The target is the ICEBs1 excisionase from Bacillales.

Target sequence: MSNTRHFYDAKDVSLILGVSERTAYYRIQEMNKELKSKGYYAEQGKIPKLYFHEKYPFIPKSEEAISK

Starting minibinder: GMEEAADRIYRELFEEYKPEIEELKRRVEELGGTPELQRRLRDAVEDVAVDIADKLWDRVRAEFGLSPEERAELRRAVRRRMREAMRELLRIIQ

The predicted pose of the binder on its target:
């Protein structure tokens, strides 16, 4: 099983970006296509937190910073 | 300064995308404005808001060498403008 400490799911991304879960899922899907094209493991419906923050550098790595 | 550049670039990006959303709204109405089409219109607004944030980040950072404090300030400014774009574009499609 994937370790949720290292991944965001669609609900997480939805809350972080302020978008619907549908839009969040689409964004995760596109990021996972990029990961697979680079030879990395990609699990449906989840995205490594590290990769997410590379793609959205304007999002801080802590939810406390996001809310403020 | 950076805040002035961020505001200028944000306005340019917003005005670039606004007509695309207005045209999409018109097309949705022509096709009957079904609930599914309206959901897809809202999805498009969300995508545009995130795209504006992404481009705003890239363009401001390209103009400035930023200290860690200035990067943190820019992150906050970009997130604020992403939310602003979302609110304004949602208002347009309602």
């Amino acid at each position: 099983m994937s370790n949720t400490r290292h991944f965001y799911d669609a609900k997480d991304v939805s809350l972080i970006l302020g978008v619907s879960e549908r839009t969040a899922y689409y964004r995760i899907q596109e990021m996972n296509k990029e990961l697979k094209s680079k030879g990395y493991y990609a699990e449906q419906g989840k995205i490594p937190k590290l990769y997410f923050h590379e793609k959205y550098p304007f999002i801080p790595k802590s939810e406390e910073a996001i809310s403020k | 300064g950076m805040e002035e550049a961020a505001d200028r670039i944000y306005r340019e990006l917003f005005e670039e995308y606004k007509p695309e959303i207005e045209e999409l709204k018109r097309r949705v109405e022509e096709l009957g404005g079904t609930p599914e089409l309206q959901r897809r219109l809202r999805d498009a607004v969300e995508d545009v808001a995130v795209d504006i944030a992404d481009k705003l980040w890239d363009r401001v950072r390209a103009e400035f060498g930023l200290s860690p404090e200035e990067r943190a300030e820019l992150r906050r400014a970009v997130r604020r403008r992403m939310r602003e774009a979302m609110r304004e574009l949602l208002r347009i499609i309602q």

All structures and changes in binding described here are computed predictions, and none has been checked by experiment.

The first variant puts valine in place of Glu46, on the binder's second helix. This glutamate rests against the target's Val19, Ser20 and Thr23, hydrogen bonding to the backbone of Ser20 and to both hydroxyl side chains. The variant ranks far worse, and the model cannot place it reliably on the target. Valine's side chain makes no hydrogen bonds, which probably leaves those polar groups without a partner.

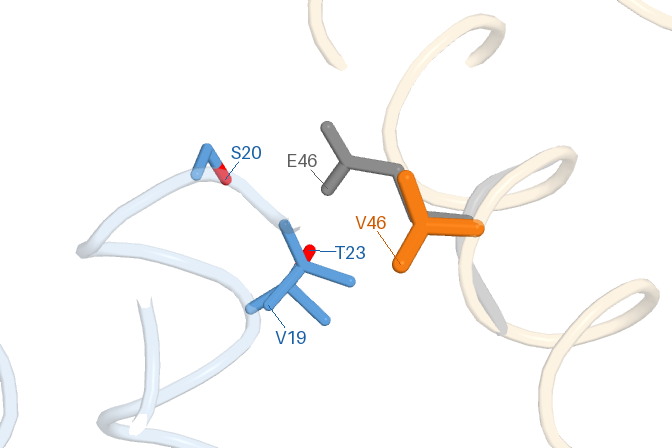
Valine in place of Glu46, overlaid on the earlier pose near Val19, Ser20 and Thr23, with the old side chain gray, the new one orange and target residues blue. Throughout, dashed lines are the polar contacts of just the one model drawn; the text goes by what most predictions agree on, which may be fewer bonds.

On the binder's third helix, alanine goes in place of Arg79, which hydrogen bonds to the backbone of the target's Phe58 and Ala65 and lies against Ile59 and Pro60. The predicted effect is strongly negative, with no dependable binding arrangement. A methyl group presumably offers neither the reach nor the hydrogen bond donors to hold this loop.

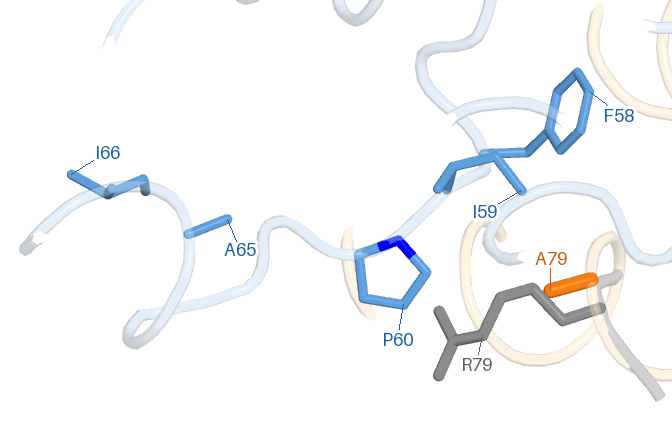
Alanine in place of Arg79, with the target's Phe58, Ile59, Pro60 and Ala65.

Next comes lysine in place of Glu46, the binder's partner for the target's Ser20 and Thr23. By the model, this variant is much less likely to bind, and its placement is uncertain. Lysine is polar, but it donates hydrogen bonds where glutamate accepts them, so polarity alone seems insufficient.

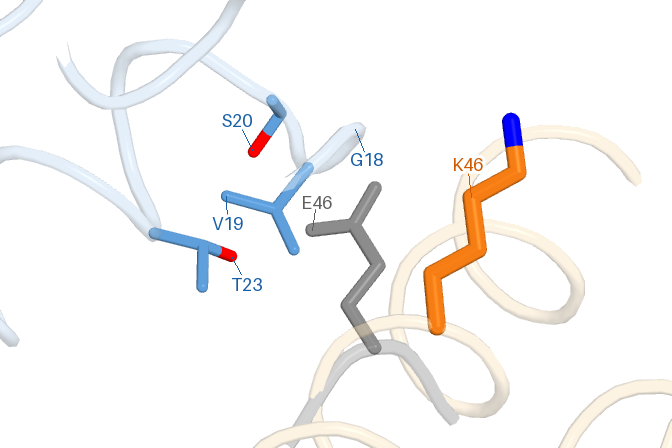
Lysine in place of Glu46, near the target's Val19, Ser20 and Thr23.

Alanine in place of Glu46 trims away most of the side chain that meets the target's Val19, Ser20 and Thr23. A large predicted loss follows, without a trustworthy complex. Since alanine is too small to crowd anything, the result suggests that the glutamate's own interactions matter.

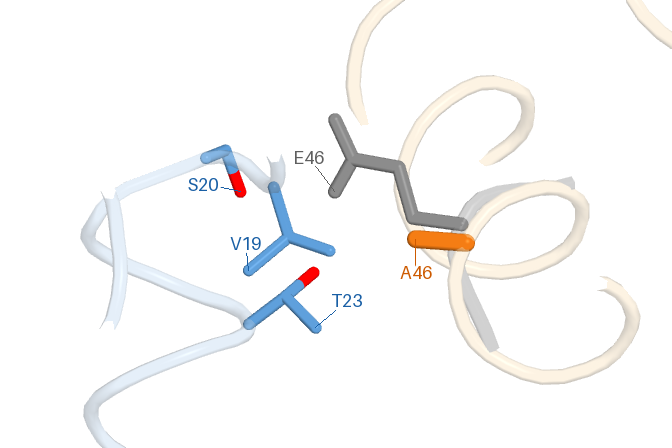
Alanine in place of Glu46, beside the target's Val19, Ser20 and Thr23.

With arginine in place of Glu46, a long, positive side chain replaces the acid bonded to the target's Ser20 and Thr23. The design ranks far lower and finds no convincing fit. Like lysine, arginine is a donor, and probably cannot take over the carboxylate's role.

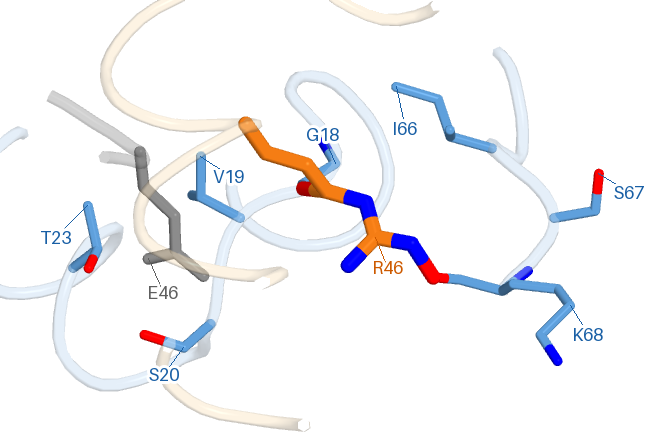
Arginine in place of Glu46, with target residues including Gly18, Val19, Ser20 and Thr23.

Further along the binder's second helix, tyrosine goes in place of Trp57, whose rings lie against the target's Pro57 and Phe58. This variant ranks worse. Tyrosine touches the same residues, so the contacts do not explain the drop, though its smaller ring may cover this hydrophobic patch less fully.

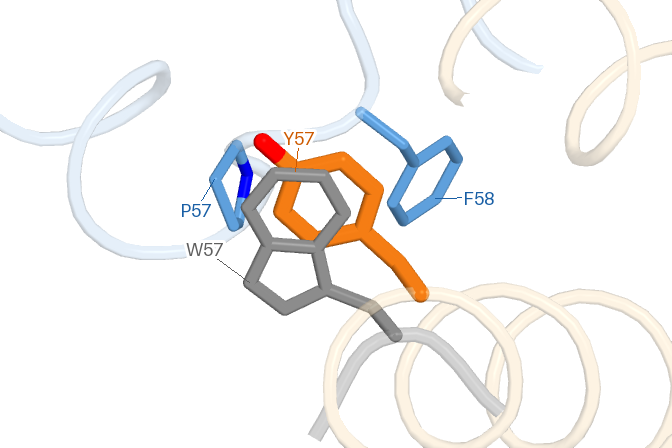
Tyrosine in place of Trp57, against the target's Pro57 and Phe58.

The next mutation is arginine in place of the binder's Asp43, which forms a salt bridge with the target's Arg22. The predicted loss is large, and the model settles on no reliable pose. Attraction has probably turned to repulsion, in a spot where the binder's Arg39 and Arg40 already bring positive charge close to Arg22.

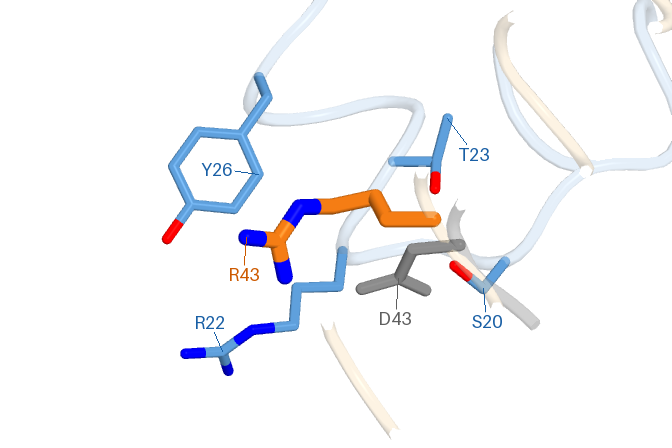
Arginine in place of Asp43, near the target's Ser20, Arg22, Thr23 and Tyr26.

Histidine in place of Glu46 brings a polar ring to the binder position that bonds with the target's Ser20 and Thr23. It ranks far worse, leaving the geometry of the complex in doubt. Histidine can accept a hydrogen bond, but it lacks a negative charge and probably cannot satisfy the backbone and hydroxyls together.

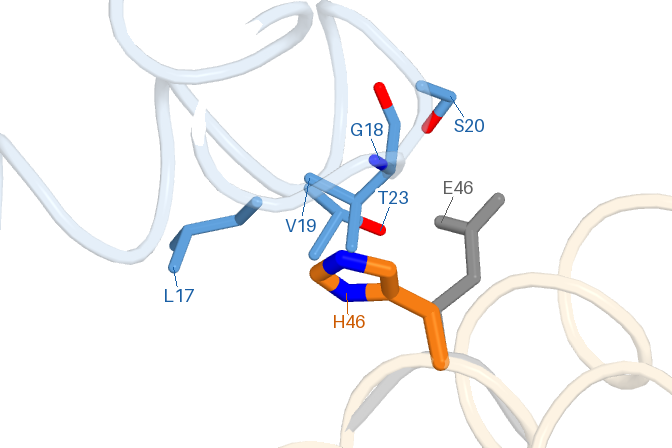
Histidine in place of Glu46, superimposed on the earlier pose by the target's Leu17, Gly18, Val19, Ser20 and Thr23.

On the third helix, alanine goes in place of the binder's Arg75, which hydrogen bonds to the backbone of the target's Pro57 and leans on Phe58. The predicted effect is positive, and this variant becomes the working design. Ala75 still touches Phe58 but gives up the hydrogen bond, so the contacts alone do not account for the gain. Perhaps confining a flexible, charged side chain beside that ring costs more than the bond returns.

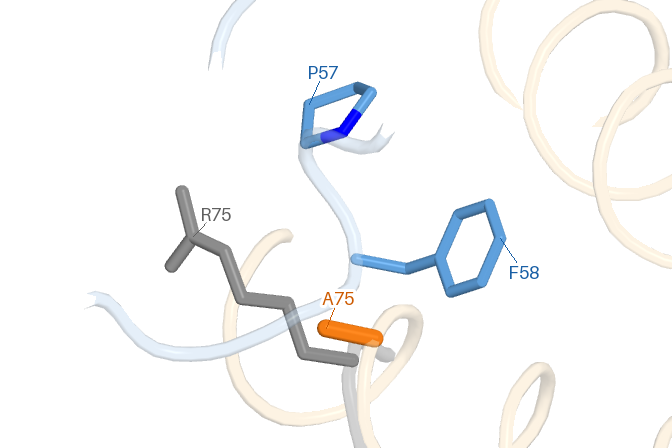
Alanine in place of Arg75, beside the target's Pro57 and Phe58.

With Ala75 carried forward, aspartate in place of Glu46 shortens the acid that bonds to the target's Ser20 and Thr23. The variant ranks about level with the working design, which keeps its glutamate. Asp46 still touches Val19 and Thr23 and holds the hydrogen bond to the Ser20 backbone, although the bonds to the hydroxyls disappear. A carboxylate meeting that backbone therefore looks like the essential feature.

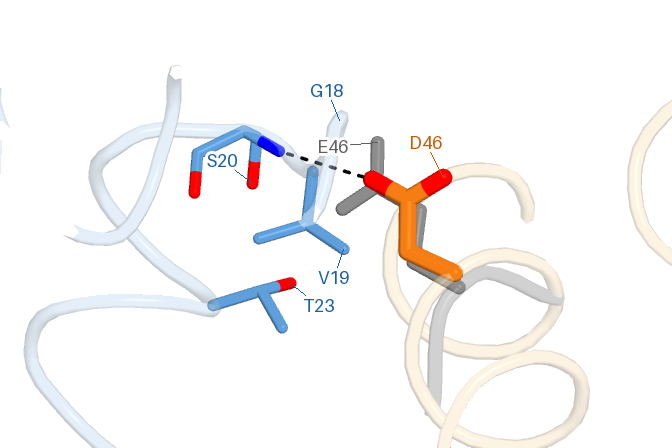
Aspartate in place of Glu46, with the target's Gly18, Val19, Ser20 and Thr23.

One position along, glutamate in place of Asp47 lengthens a binder residue that has both a salt bridge and a backbone hydrogen bond with the target's Arg27. The model rates this variant less likely to bind. Glu47 keeps the salt bridge but loses the hydrogen bond. The extra carbon may shift how Arg27 sits against the helix, a reminder that preserving charge need not preserve geometry.

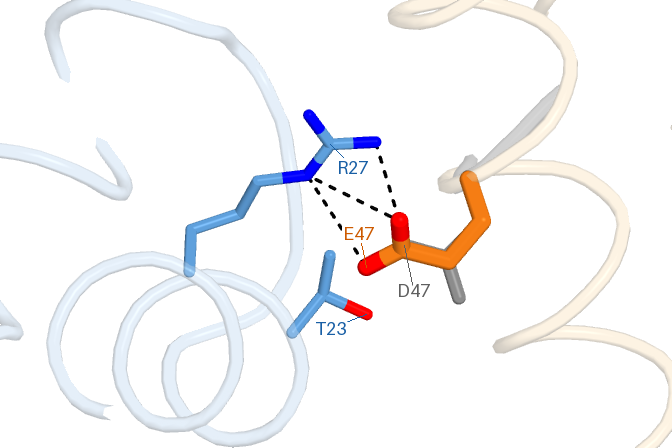
Glutamate in place of Asp47, near the target's Thr23 and Arg27.

Phenylalanine in place of Glu46 sets an aromatic ring where the binder's acid meets the target's Val19, Ser20 and Thr23. The result is a steep predicted loss, with no credible docked structure. Any extra hydrophobic surface apparently cannot make up for the missing carboxylate.

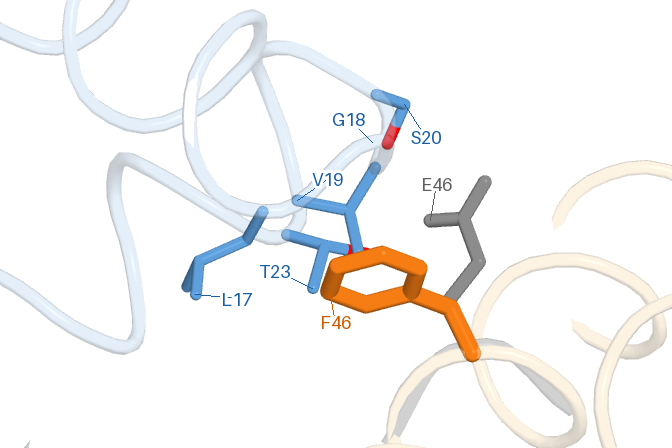
Phenylalanine in place of Glu46, laid over the earlier pose near the target's Leu17, Gly18, Val19, Ser20 and Thr23.

Another variant has lysine in place of the binder's Arg40, whose positive charge lies near the target's Arg22. The predicted effect is essentially neutral, and the working design stays as it is. Lys40 puts the same charge near Arg22, so any repulsion probably persists.

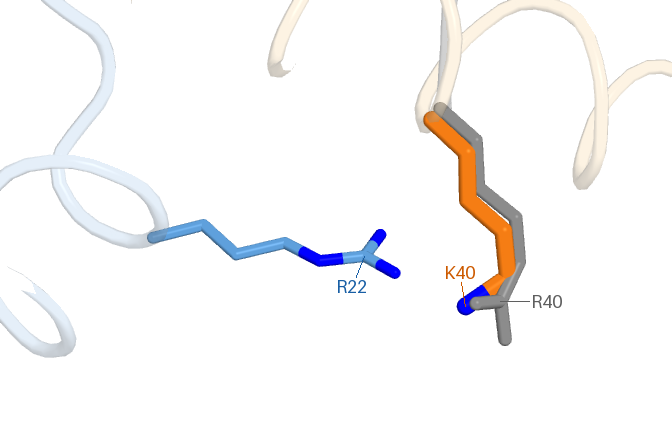
Lysine in place of Arg40, near the target's Arg22.

Phenylalanine then goes in place of Arg79. In the working design, this binder arginine hydrogen bonds to the backbone of the target's Phe58 and nestles against Phe58, Ile59 and Pro60. The variant ranks far lower. Phe79 still touches Ile59 and Pro60 but loses its hold on Phe58, and a new hydrogen bond from the binder's Asp43 to the target's Thr23 does not compensate. Taken with the alanine result, this suggests that the position needs a hydrogen bond donor as well as bulk.

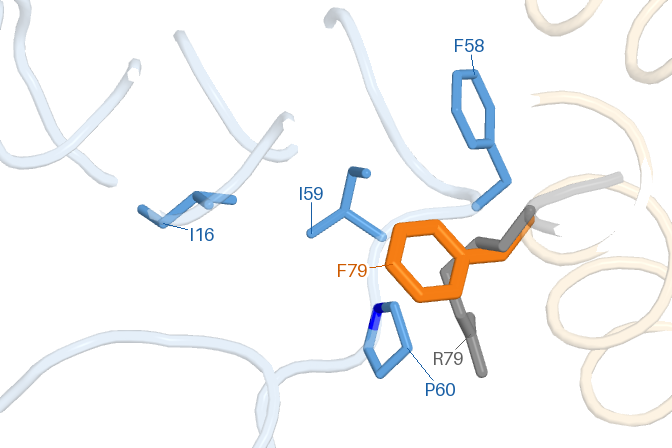
Phenylalanine in place of Arg79, with the target's Ile16, Phe58, Ile59 and Pro60.

Arginine in place of Glu46 returns, now alongside Ala75, again replacing the binder's link to the target's Ser20 and Thr23. The predicted effect is sharply negative, and the pose is unreliable. The improvement on the third helix does not appear to relieve the need for an acid here.

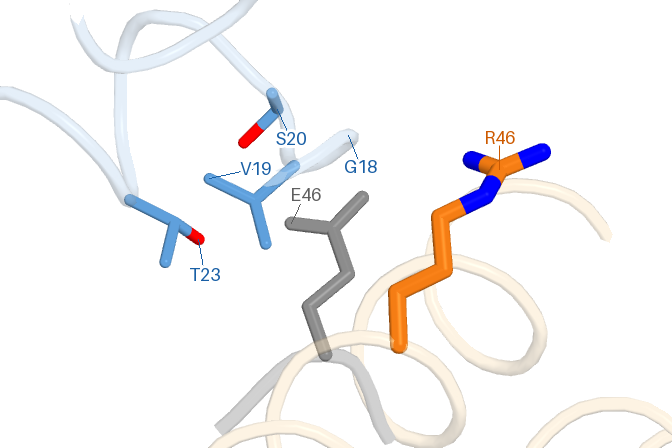
Arginine in place of Glu46, beside the target's Gly18, Val19, Ser20 and Thr23.

On the second helix, glutamine goes in place of the binder's Asp54, which only grazes the target's Lys55 and Phe58. This variant ranks higher and becomes the working design. Gln54 hydrogen bonds to the target's Arg27 and to the backbone of Lys55, while resting against Tyr56 and Phe58. The longer, neutral side chain probably sits more comfortably beside aromatic rings, and its amide can both donate and accept hydrogen bonds.

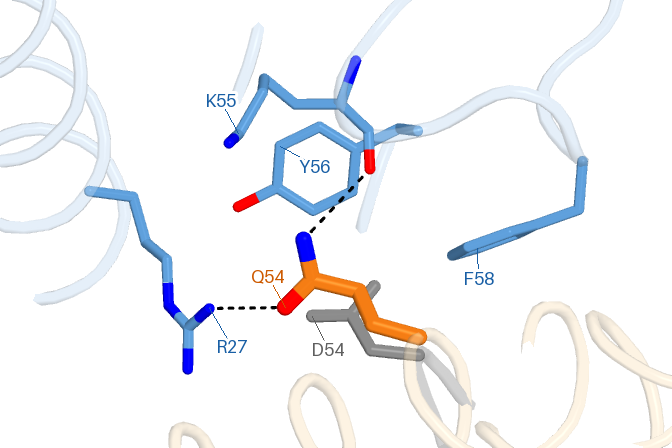
Glutamine in place of Asp54, among the target's Arg27, Lys55, Tyr56 and Phe58.

The best design overall carries alanine in place of Arg75 and glutamine in place of Asp54. It ranks far better than the starting design, and its interface is predicted with confidence.

Final sequence: GMEEAADRIYRELFEEYKPEIEELKRRVEELGGTPELQRRLRDAVEDVAVDIAQKLWDRVRAEFGLSPEERAELARAVRRRMREAMRELLRIIQ

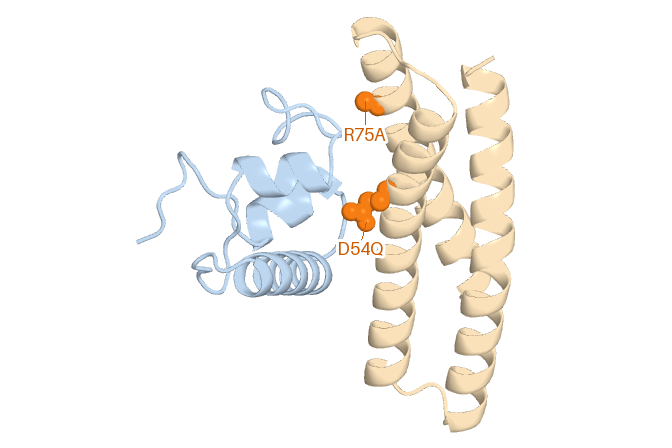
The whole final complex, with the target pale blue, the binder pale orange and the mutated side chains, Gln54 and Ala75, as orange spheres.

Against this target, the predictions favor an acidic stretch on the binder's second helix. Position 46 needs a carboxylate facing the target's Ser20 backbone, and either glutamate or aspartate serves. Asp43 pairs with the target's Arg22, while at position 47 aspartate suits the target's Arg27 better than glutamate does. In the final model, the binder's Glu36 and Asp51 also form salt bridges with Arg22 and Arg27 respectively, though neither is tested by mutation.

Around the target's Phe58, the predictions favor close packing combined with hydrogen bonds to the target's backbone. The preferred binder residues are tryptophan at 57, glutamine at 54, a small alanine at 75 and arginine at 79. The binder's Val50, Ala53, Val78 and Met82, also untested, complete this hydrophobic surface. The changes to avoid, by the model, are a neutral or basic residue at 46, a positive charge at 43, a smaller ring at 57, and a side chain at 79 that cannot donate a hydrogen bond.